Variants of a minibinder against a DsrE/DsrF-like protein

The starting design was a 70-residue minibinder that set three helices against its target, a DsrE/DsrF-like family protein from Bacteroidota. All structures and outcomes here were computed, and none came from a measurement.

Target sequence: MKTILSTLILSFVLMSANAQKSASSMATKNENPAAYNYVVMTKKVDQLYPILLAAAHLAKEDKKQFGQFEVIICGKDIGEMTDEQKMEKHLKEAEMLGVNILACGFSLKKFDVNPEKIPGNVKIVENGILHNMELQKKGYLSLEL

Starting design: SPEFEEFARELEAELEELPEEYEEEVLDALLAGLLNLDSAGLSEEEKEFIINAMYVTVKTLKAKRRRRQQ

Backbone model:
Amino acid sequence: MKTILSTLILSFVLMSANAQKSASSMATKNENPAAYNYVVMTKKVDQLYPILLAAAHLAKEDKKQFGQFEVIICGKDIGEMTDEQKMEKHLKEAEMLGVNILACGFSLKKFDVNPEKIPGNVKIVENGILHNMELQKKGYLSLEL
Amino acid sequence: SPEFEEFARELEAELEELPEEYEEEVLDALLAGLLNLDSAGLSEEEKEFIINAMYVTVKTLKAKRRRRQQ
Repeated sequence: MKTILSTLILSFVLMSANAQKSASSMATKNENPAAYNYVVMTKKVDQLYPILLAAAHLAKEDKKQFGQFEVIICGKDIGEMTDEQKMEKHLKEAEMLGVNILACGFSLKKFDVNPEKIPGNVKIVENGILHNMELQKKGYLSLEL
Repeated sequence: SPEFEEFARELEAELEELPEEYEEEVLDALLAGLLNLDSAGLSEEEKEFIINAMYVTVKTLKAKRRRRQQ
């Protein structure tokens, strides 16, 4: 393994060792198991931090069973999604994890948020409540915060 | 930053040469690092550099996998 890549991998491992030691994830049991799909709905943009941390843990635990992970943001604070500096880190982490971040179009209209100021890699759905219910009908594991 | 851009080019070159069988190990190490990034006692500048390196890594490996599937 080349020097730069070896150094980077060692740095990632050392960061894991410096944190409080977590128990190793359990080994996976199946080669072709059904995927786990997740949907989290929240009214607070600041909740993206703990949501993405949970998604990272689930991605590690689920391995090849880690399926879709969707986060739907609704509510009066949805305009915080227009803050590029706040959103940049979250969007990078979401992309690395395969997490889809969605904005509720109904909330954007109700609270006078210009949809053109929402980051381009955020999907806007017309009704976040309906979208959440449709995902639950497909068997998504659901949490509302 | 110019420092990061030079680092990123070298990282991309190494990842392009990485044998396919090691890609899962790299992604697993990246995920472990992400889980512990905020508790590792790093400055905000150090965290930003590492996050950007992780982002480059994931983007490069995804692009490699996409090319192999064509």

Binder helix 1 lay along the target's N-terminal stretch, at K2, I4, L5 and L8. Helix 2 met that stretch further along and also reached target Y49, the helical patch of A56, H57, A59 and K60, and the pair M96 and L97. Helix 3 rested mainly on target K92, E95 and M96. Every mutation below was in the binder, and each step began from the best design so far.

M54->Q replaced a helix 3 methionine that lay against target F12 and M96. Compared with the starting design, predicted binding was weaker. The variant had no reliable modelled pose, but a polar amide was plausibly a poor partner for those two hydrophobic side chains. M54 stayed.

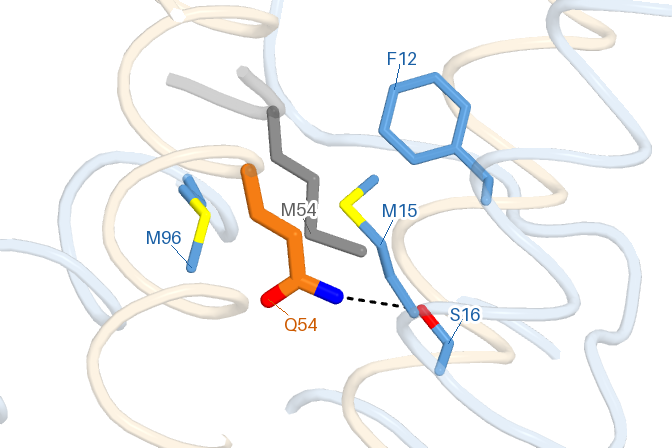
M54->Q near target F12 and M96, with the old side chain gray, the new one orange and target residues blue. Each close-up shows one of several predicted models, with close polar atoms joined by dashes; some don't hold up in repeat predictions, and the text doesn't count them.

I51->F + K59->M changed an isoleucine that grazed target K92, E93 and M96, and a lysine that formed a salt bridge with target E95. In short, much better binding was predicted. F51 settled against target K89, K92, E93 and M96, while M59 traded the salt bridge for packing against E95 and M96. The ring probably covered the carbon stems of the charged residues more fully than isoleucine had, though neither mutation was tested alone. Both were carried forward.

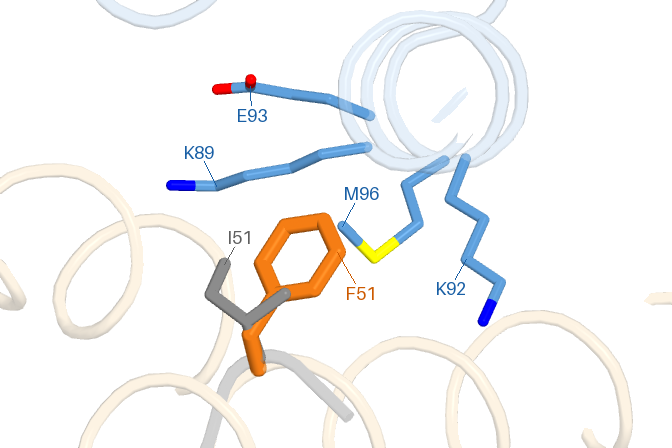
I51->F among target K89, K92, E93 and M96.

A53->E altered a helix 3 alanine with no lasting target contact. This variant was predicted to engage the target far less strongly than the best design so far, and was dropped. It could not be placed with confidence, and the contacts did not explain the loss. A larger, charged side chain may have disturbed the binder's own packing.

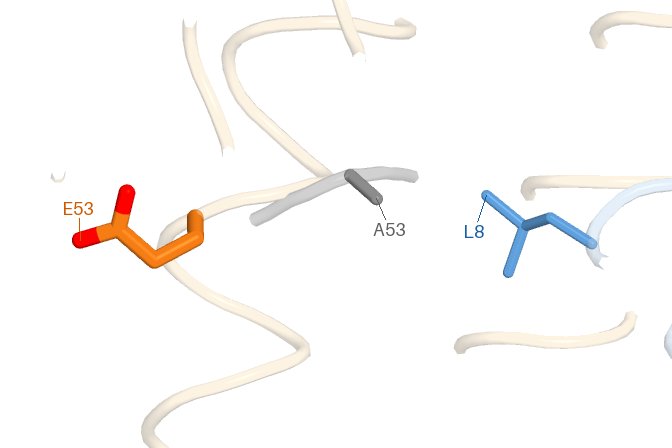
A53->E near target L8, with the variant laid onto the earlier design's pose.

E24->K + F51->Y reversed the charge of a glutamate that brushed target A23 and S24, and added a hydroxyl to the ring lying on target K89, K92, E93 and M96. For predicted binding, the pair was highly detrimental and was not kept. No dependable pose emerged. Burying the hydroxyl could have been costly, but the charge reversal could equally have been responsible.

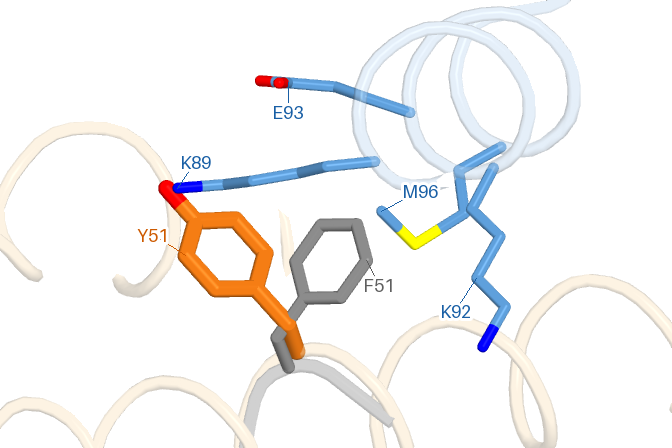
F51->Y beside target K89, K92, E93 and M96.

F51->I + Y55->I removed two rings from helix 3. F51 had covered target K89, K92, E93 and M96, while Y55 had rested on K92, E95 and M96 and hydrogen-bonded to E95. With both isoleucines in place, the binder was predicted to fall far short of the best design so far. Its position was uncertain, and the smaller side chains probably covered too little of this target helix. Both rings stayed.

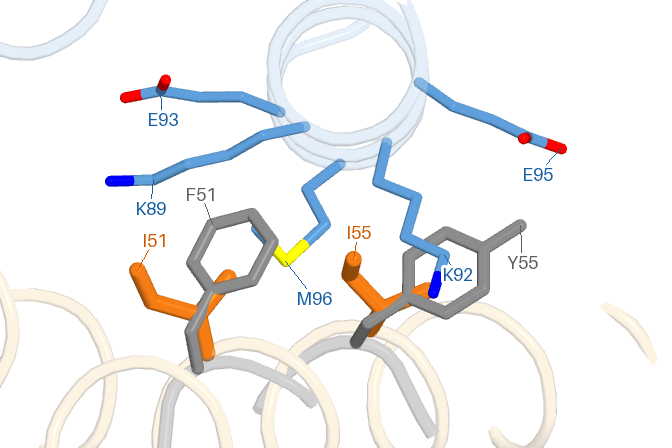
F51->I + Y55->I laid onto the earlier design's pose, with target K89, K92, E93, E95 and M96.

L30->A + F51->M shortened a leucine touching target F12 and put a flexible chain in place of the ring on target K89, K92, E93 and M96. The prediction for this pair was roughly affinity-neutral, and it was not adopted. In a shifted pose, A30 still reached F12, and M51 kept all the ring's partners except K89. Binder L34 and M59 left target M96, while contacts formed with target I4, L5 and I9, so gains and losses may have balanced.

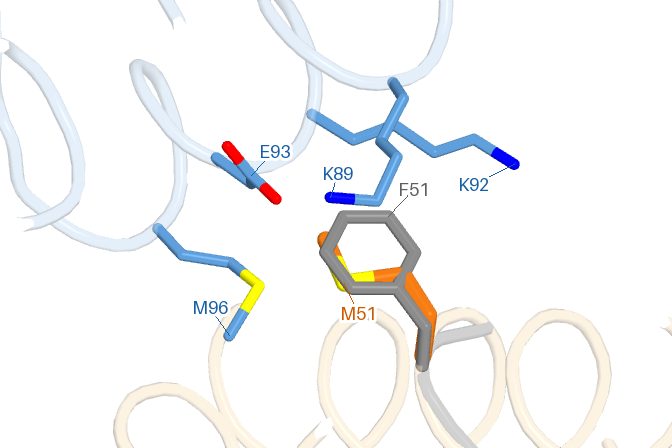
F51->M with target K89, K92, E93 and M96.

A40->T changed a helix 2 alanine that made no consistent contact with the target. Against the best design so far, predicted binding was about equivalent. Threonine found no steady partner either, which suggested that the position contributed little to the interface. A40 was retained.

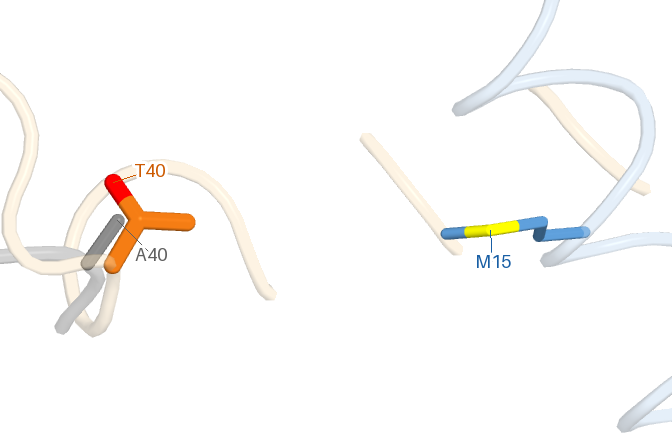
A40->T shown with target M15.

L34->H replaced a helix 2 leucine nestled against target E93 and M96. The prediction, in brief, was much worse binding. No trustworthy pose was obtained, but a flat, polar imidazole probably suited this largely nonpolar contact less well than leucine did. L34 was kept.

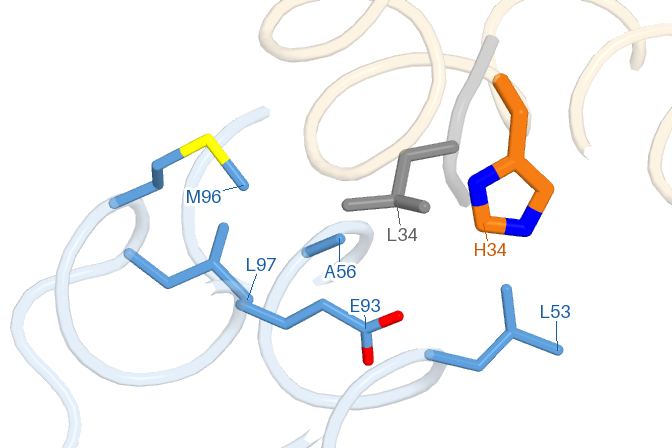
L34->H amid target L53, A56, E93, M96 and L97.

L34->I + F51->H changed that same leucine, on target E93 and M96, along with the ring on target K89, K92, E93 and M96. The variant was predicted to hold the target less strongly than the best design so far, and was set aside. I34 touched E93 and L97, and H51 retained only K89 and M96. Binder L35 also lost target K60 and binder M59 lost M96, although binder L15 gained target L5. Thinner coverage around M96 was a possible cause, with neither mutation isolated.

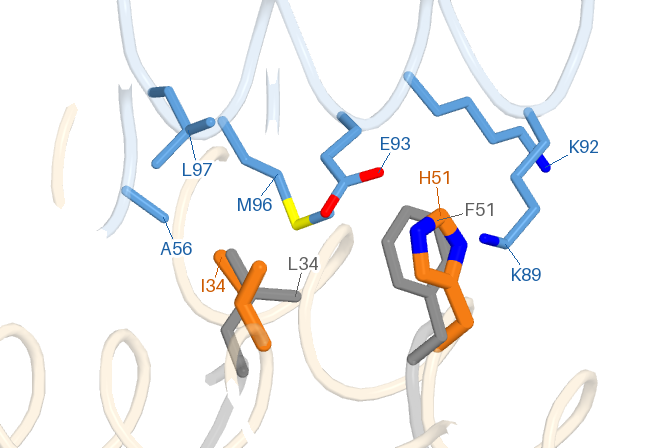
L34->I + F51->H with target K89, K92, E93, M96 and L97.

L35->W + K62->R exchanged a leucine seated on target A56, H57 and K60, and a lysine hydrogen-bonded to the backbone of target E95. For binding, the computed effect was strongly detrimental, and neither was kept. R62 preserved the hydrogen bond, but W35 reached only H57, the pose moved, and binder L31 came off target A56. This suggested that tryptophan was too bulky for the patch, though a cost from arginine could not be excluded.

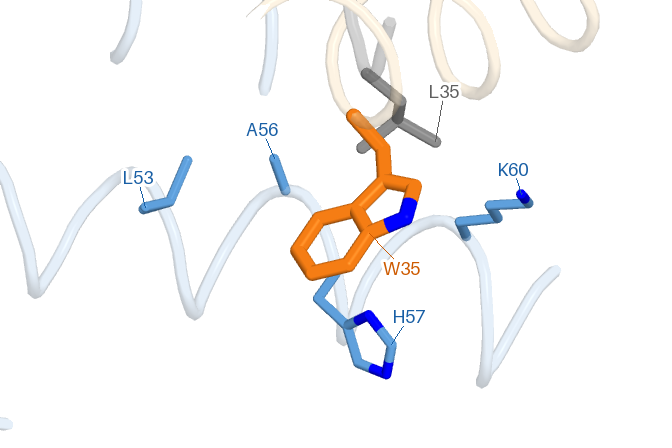
L35->W beside target L53, A56, H57 and K60.

A29->L + L35->Y enlarged an alanine lying against target F12 and V13 and the leucine on target A56, H57 and K60. With these in place, the binder was predicted to underperform the best design so far by a wide margin. The model offered no reliable placement, and either larger side chain might have crowded the interface. The pair was discarded.

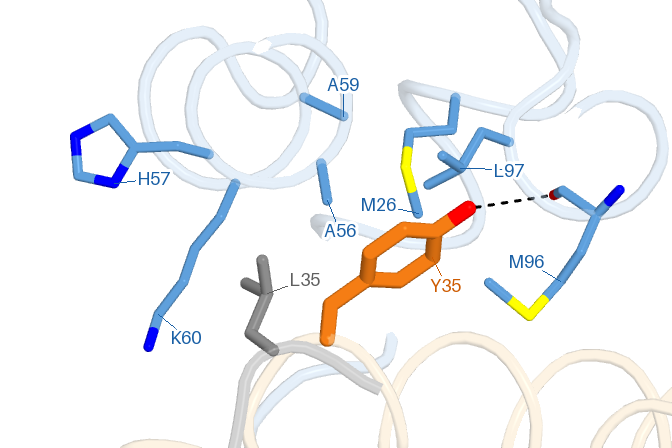
L35->Y with target A56, H57, A59 and K60.

I50->L + M54->V changed an isoleucine without a steady target partner and a methionine that by now only skimmed target F12 and M96. The pair was computed to be affinity-reducing and was not adopted. Both new residues met F12, and helix 1 gained contacts with target I4 and L5, but binder L34 and M59 lost target M96. The packing on M96 may have been worth more than the added contacts.

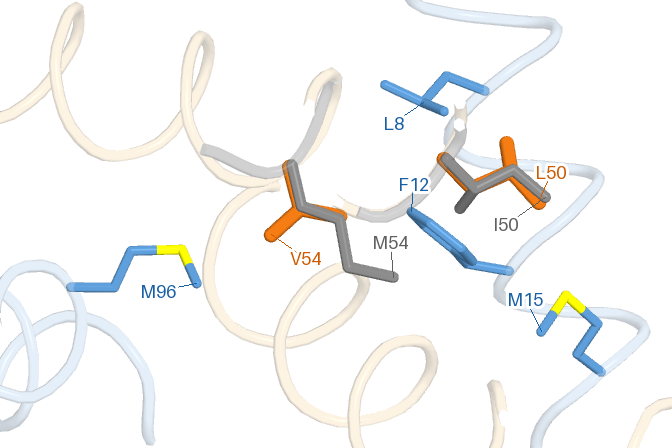
I50->L + M54->V near target L8, F12, M15 and M96.

L35->Q put a polar side chain of similar size where leucine met target A56, H57 and K60. Relative to the best design so far, predicted binding was weaker, so the mutation was dropped. Glutamine touched the same residues, while binder N52 lost its hydrogen bond to target K92. The patch probably favored a nonpolar surface over an amide, even one that reached the same neighbors.

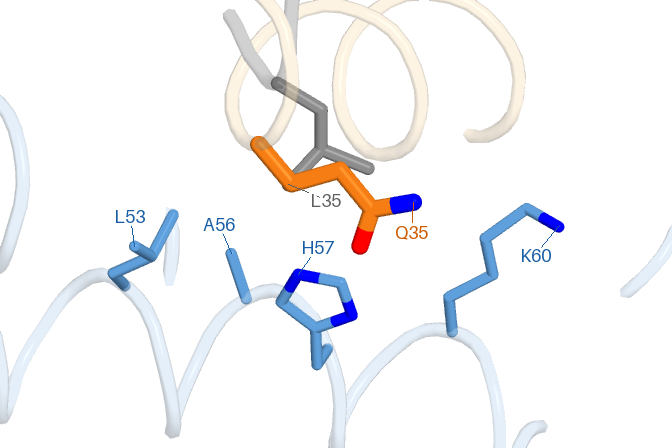
L35->Q next to target L53, A56, H57 and K60.

L11->G + L31->Y replaced a helix 1 leucine, then without steady target contact, and a helix 2 leucine resting on target M26, A56, A59 and K60. Put briefly, far worse binding was expected, and both leucines stayed. The bound arrangement was left uncertain. Glycine might have destabilized helix 1, tyrosine might have been too large for its site, or both.

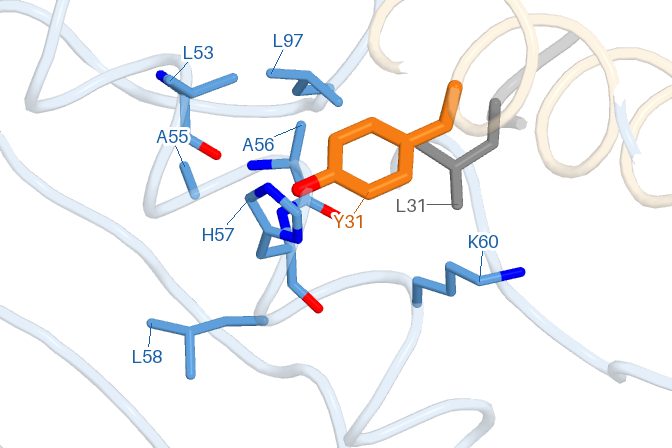
L31->Y laid onto the earlier design's pose, near target A56, H57, K60 and L97.

L35->I swapped the leucine on target A56, H57 and K60 for its isomer. This variant was predicted to engage the target much more strongly than the best design so far, and was carried forward. I35 kept the same partners, but the pose shifted. Binder L11 and L15 met target I4 and L5, and binder E14 hydrogen-bonded to the I4 backbone, while binder L31 lost target A56 and binder N52 lost its bond to target K92. Branching closer to the backbone may have reseated helix 2 in a way that brought helix 1 onto the target.

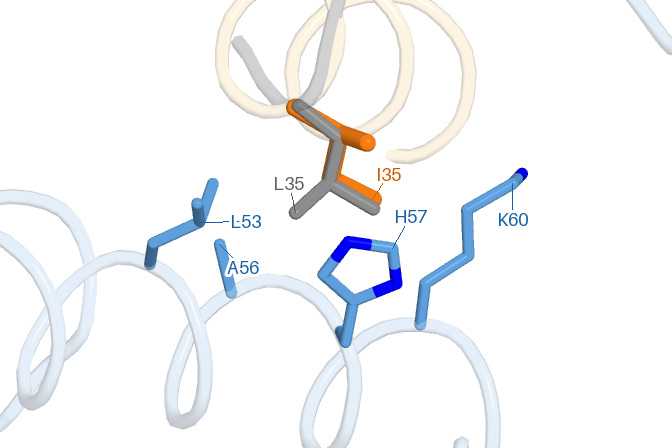
L35->I with target L53, A56, H57 and K60.

Y55->V removed the tyrosine that covered target K92, E95 and M96 and hydrogen-bonded to E95. For predicted binding, this was severely detrimental, and Y55 stayed. No convincing pose was found. Valine offered neither the ring's reach nor its hydroxyl, and either loss could have mattered. This single mutation also suggested that losing Y55 had contributed to the result of F51->I + Y55->I.

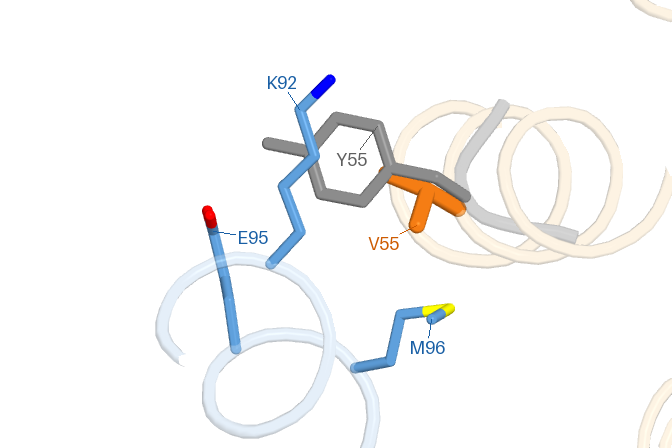
Y55->V laid onto the earlier design's pose, beside target K92, E95 and M96.

I35->S + L37->F changed the isoleucine on target A56, H57 and K60 and a leucine in slight contact with target M15. Carrying both, the binder fell far behind the best design so far in predicted binding, and neither was kept. S35 touched only H57, F37 found no steady partner, and the shifted pose cost helix 1 contacts with target I4 and L5. Serine was probably too small and polar for the patch, though phenylalanine may have shared the blame.

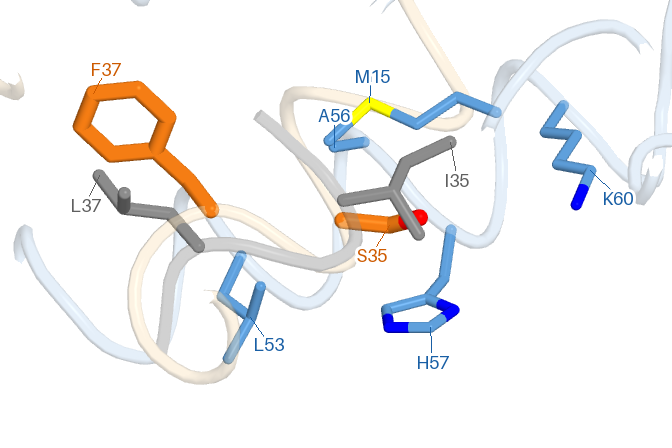
I35->S + L37->F with target M15, A56, H57 and K60.

L30->V + A32->D altered a leucine lying on target F12 and an alanine that lightly touched target F12, S16 and K60. The pair was predicted to be affinity-enhancing, and both were kept. D32 lay against K60 and formed a salt bridge with it, while V30 only grazed target M96. The pose moved, and binder L11 and E14 gave up target I4. The new charge pair was a plausible source of the gain, but no variant separated the two mutations.

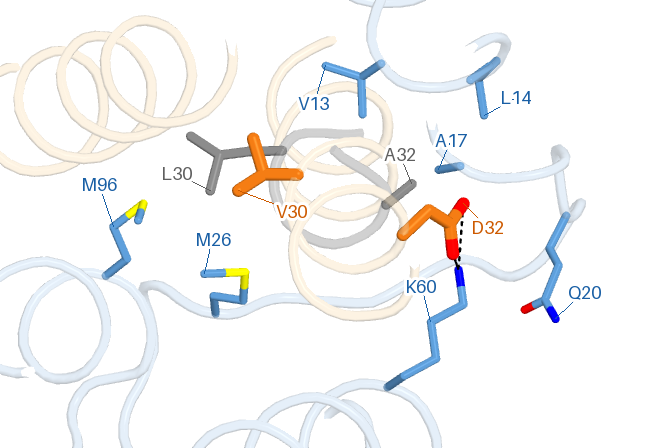
L30->V + A32->D with target V13, A17, M26, K60 and M96.

The best design overall carried L30->V + A32->D + L35->I + I51->F + K59->M. It was predicted to bind far better than the starting design, and its interface was modelled with confidence.

Final design: SPEFEEFARELEAELEELPEEYEEEVLDAVLDGLINLDSAGLSEEEKEFIFNAMYVTVMTLKAKRRRRQQ

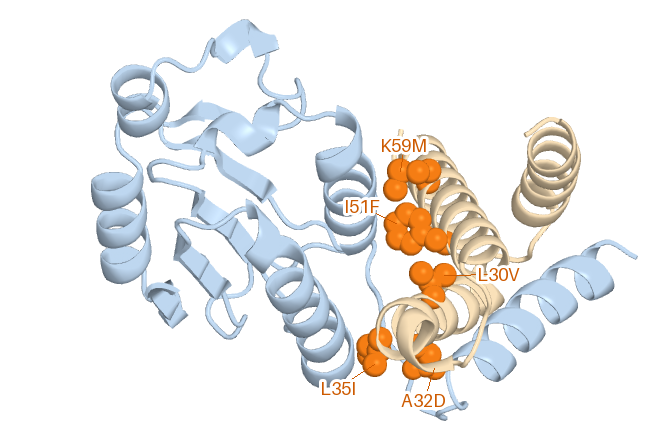
The whole final complex, with the target pale blue, the binder pale orange and the side chains that differ from the start as orange spheres.

The predictions favored broad coverage of the target helix from K89 to L97. On the binder, that meant tyrosine at 55, leucine at 34, and phenylalanine at 51 together with methionine at 59. Methionine at 51 was tolerated alongside L30->A. At the target's A56, H57 and K60 patch, they favored a medium-sized aliphatic residue at binder position 35, with isoleucine well ahead of leucine, and L31 beside it. Acidic residues bordered this patch in the final model, where binder D28 and D32 paired with target K60 and binder E24 with target K64.

The clearest things to avoid, because each lowered predicted binding on its own, were histidine at binder position 34, glutamine at 35 or 54, glutamate at 53 and valine at 55. Large aromatics or serine at 35, tyrosine at 31 and polar rings at 51 were also disfavored, although each was tested only alongside another mutation.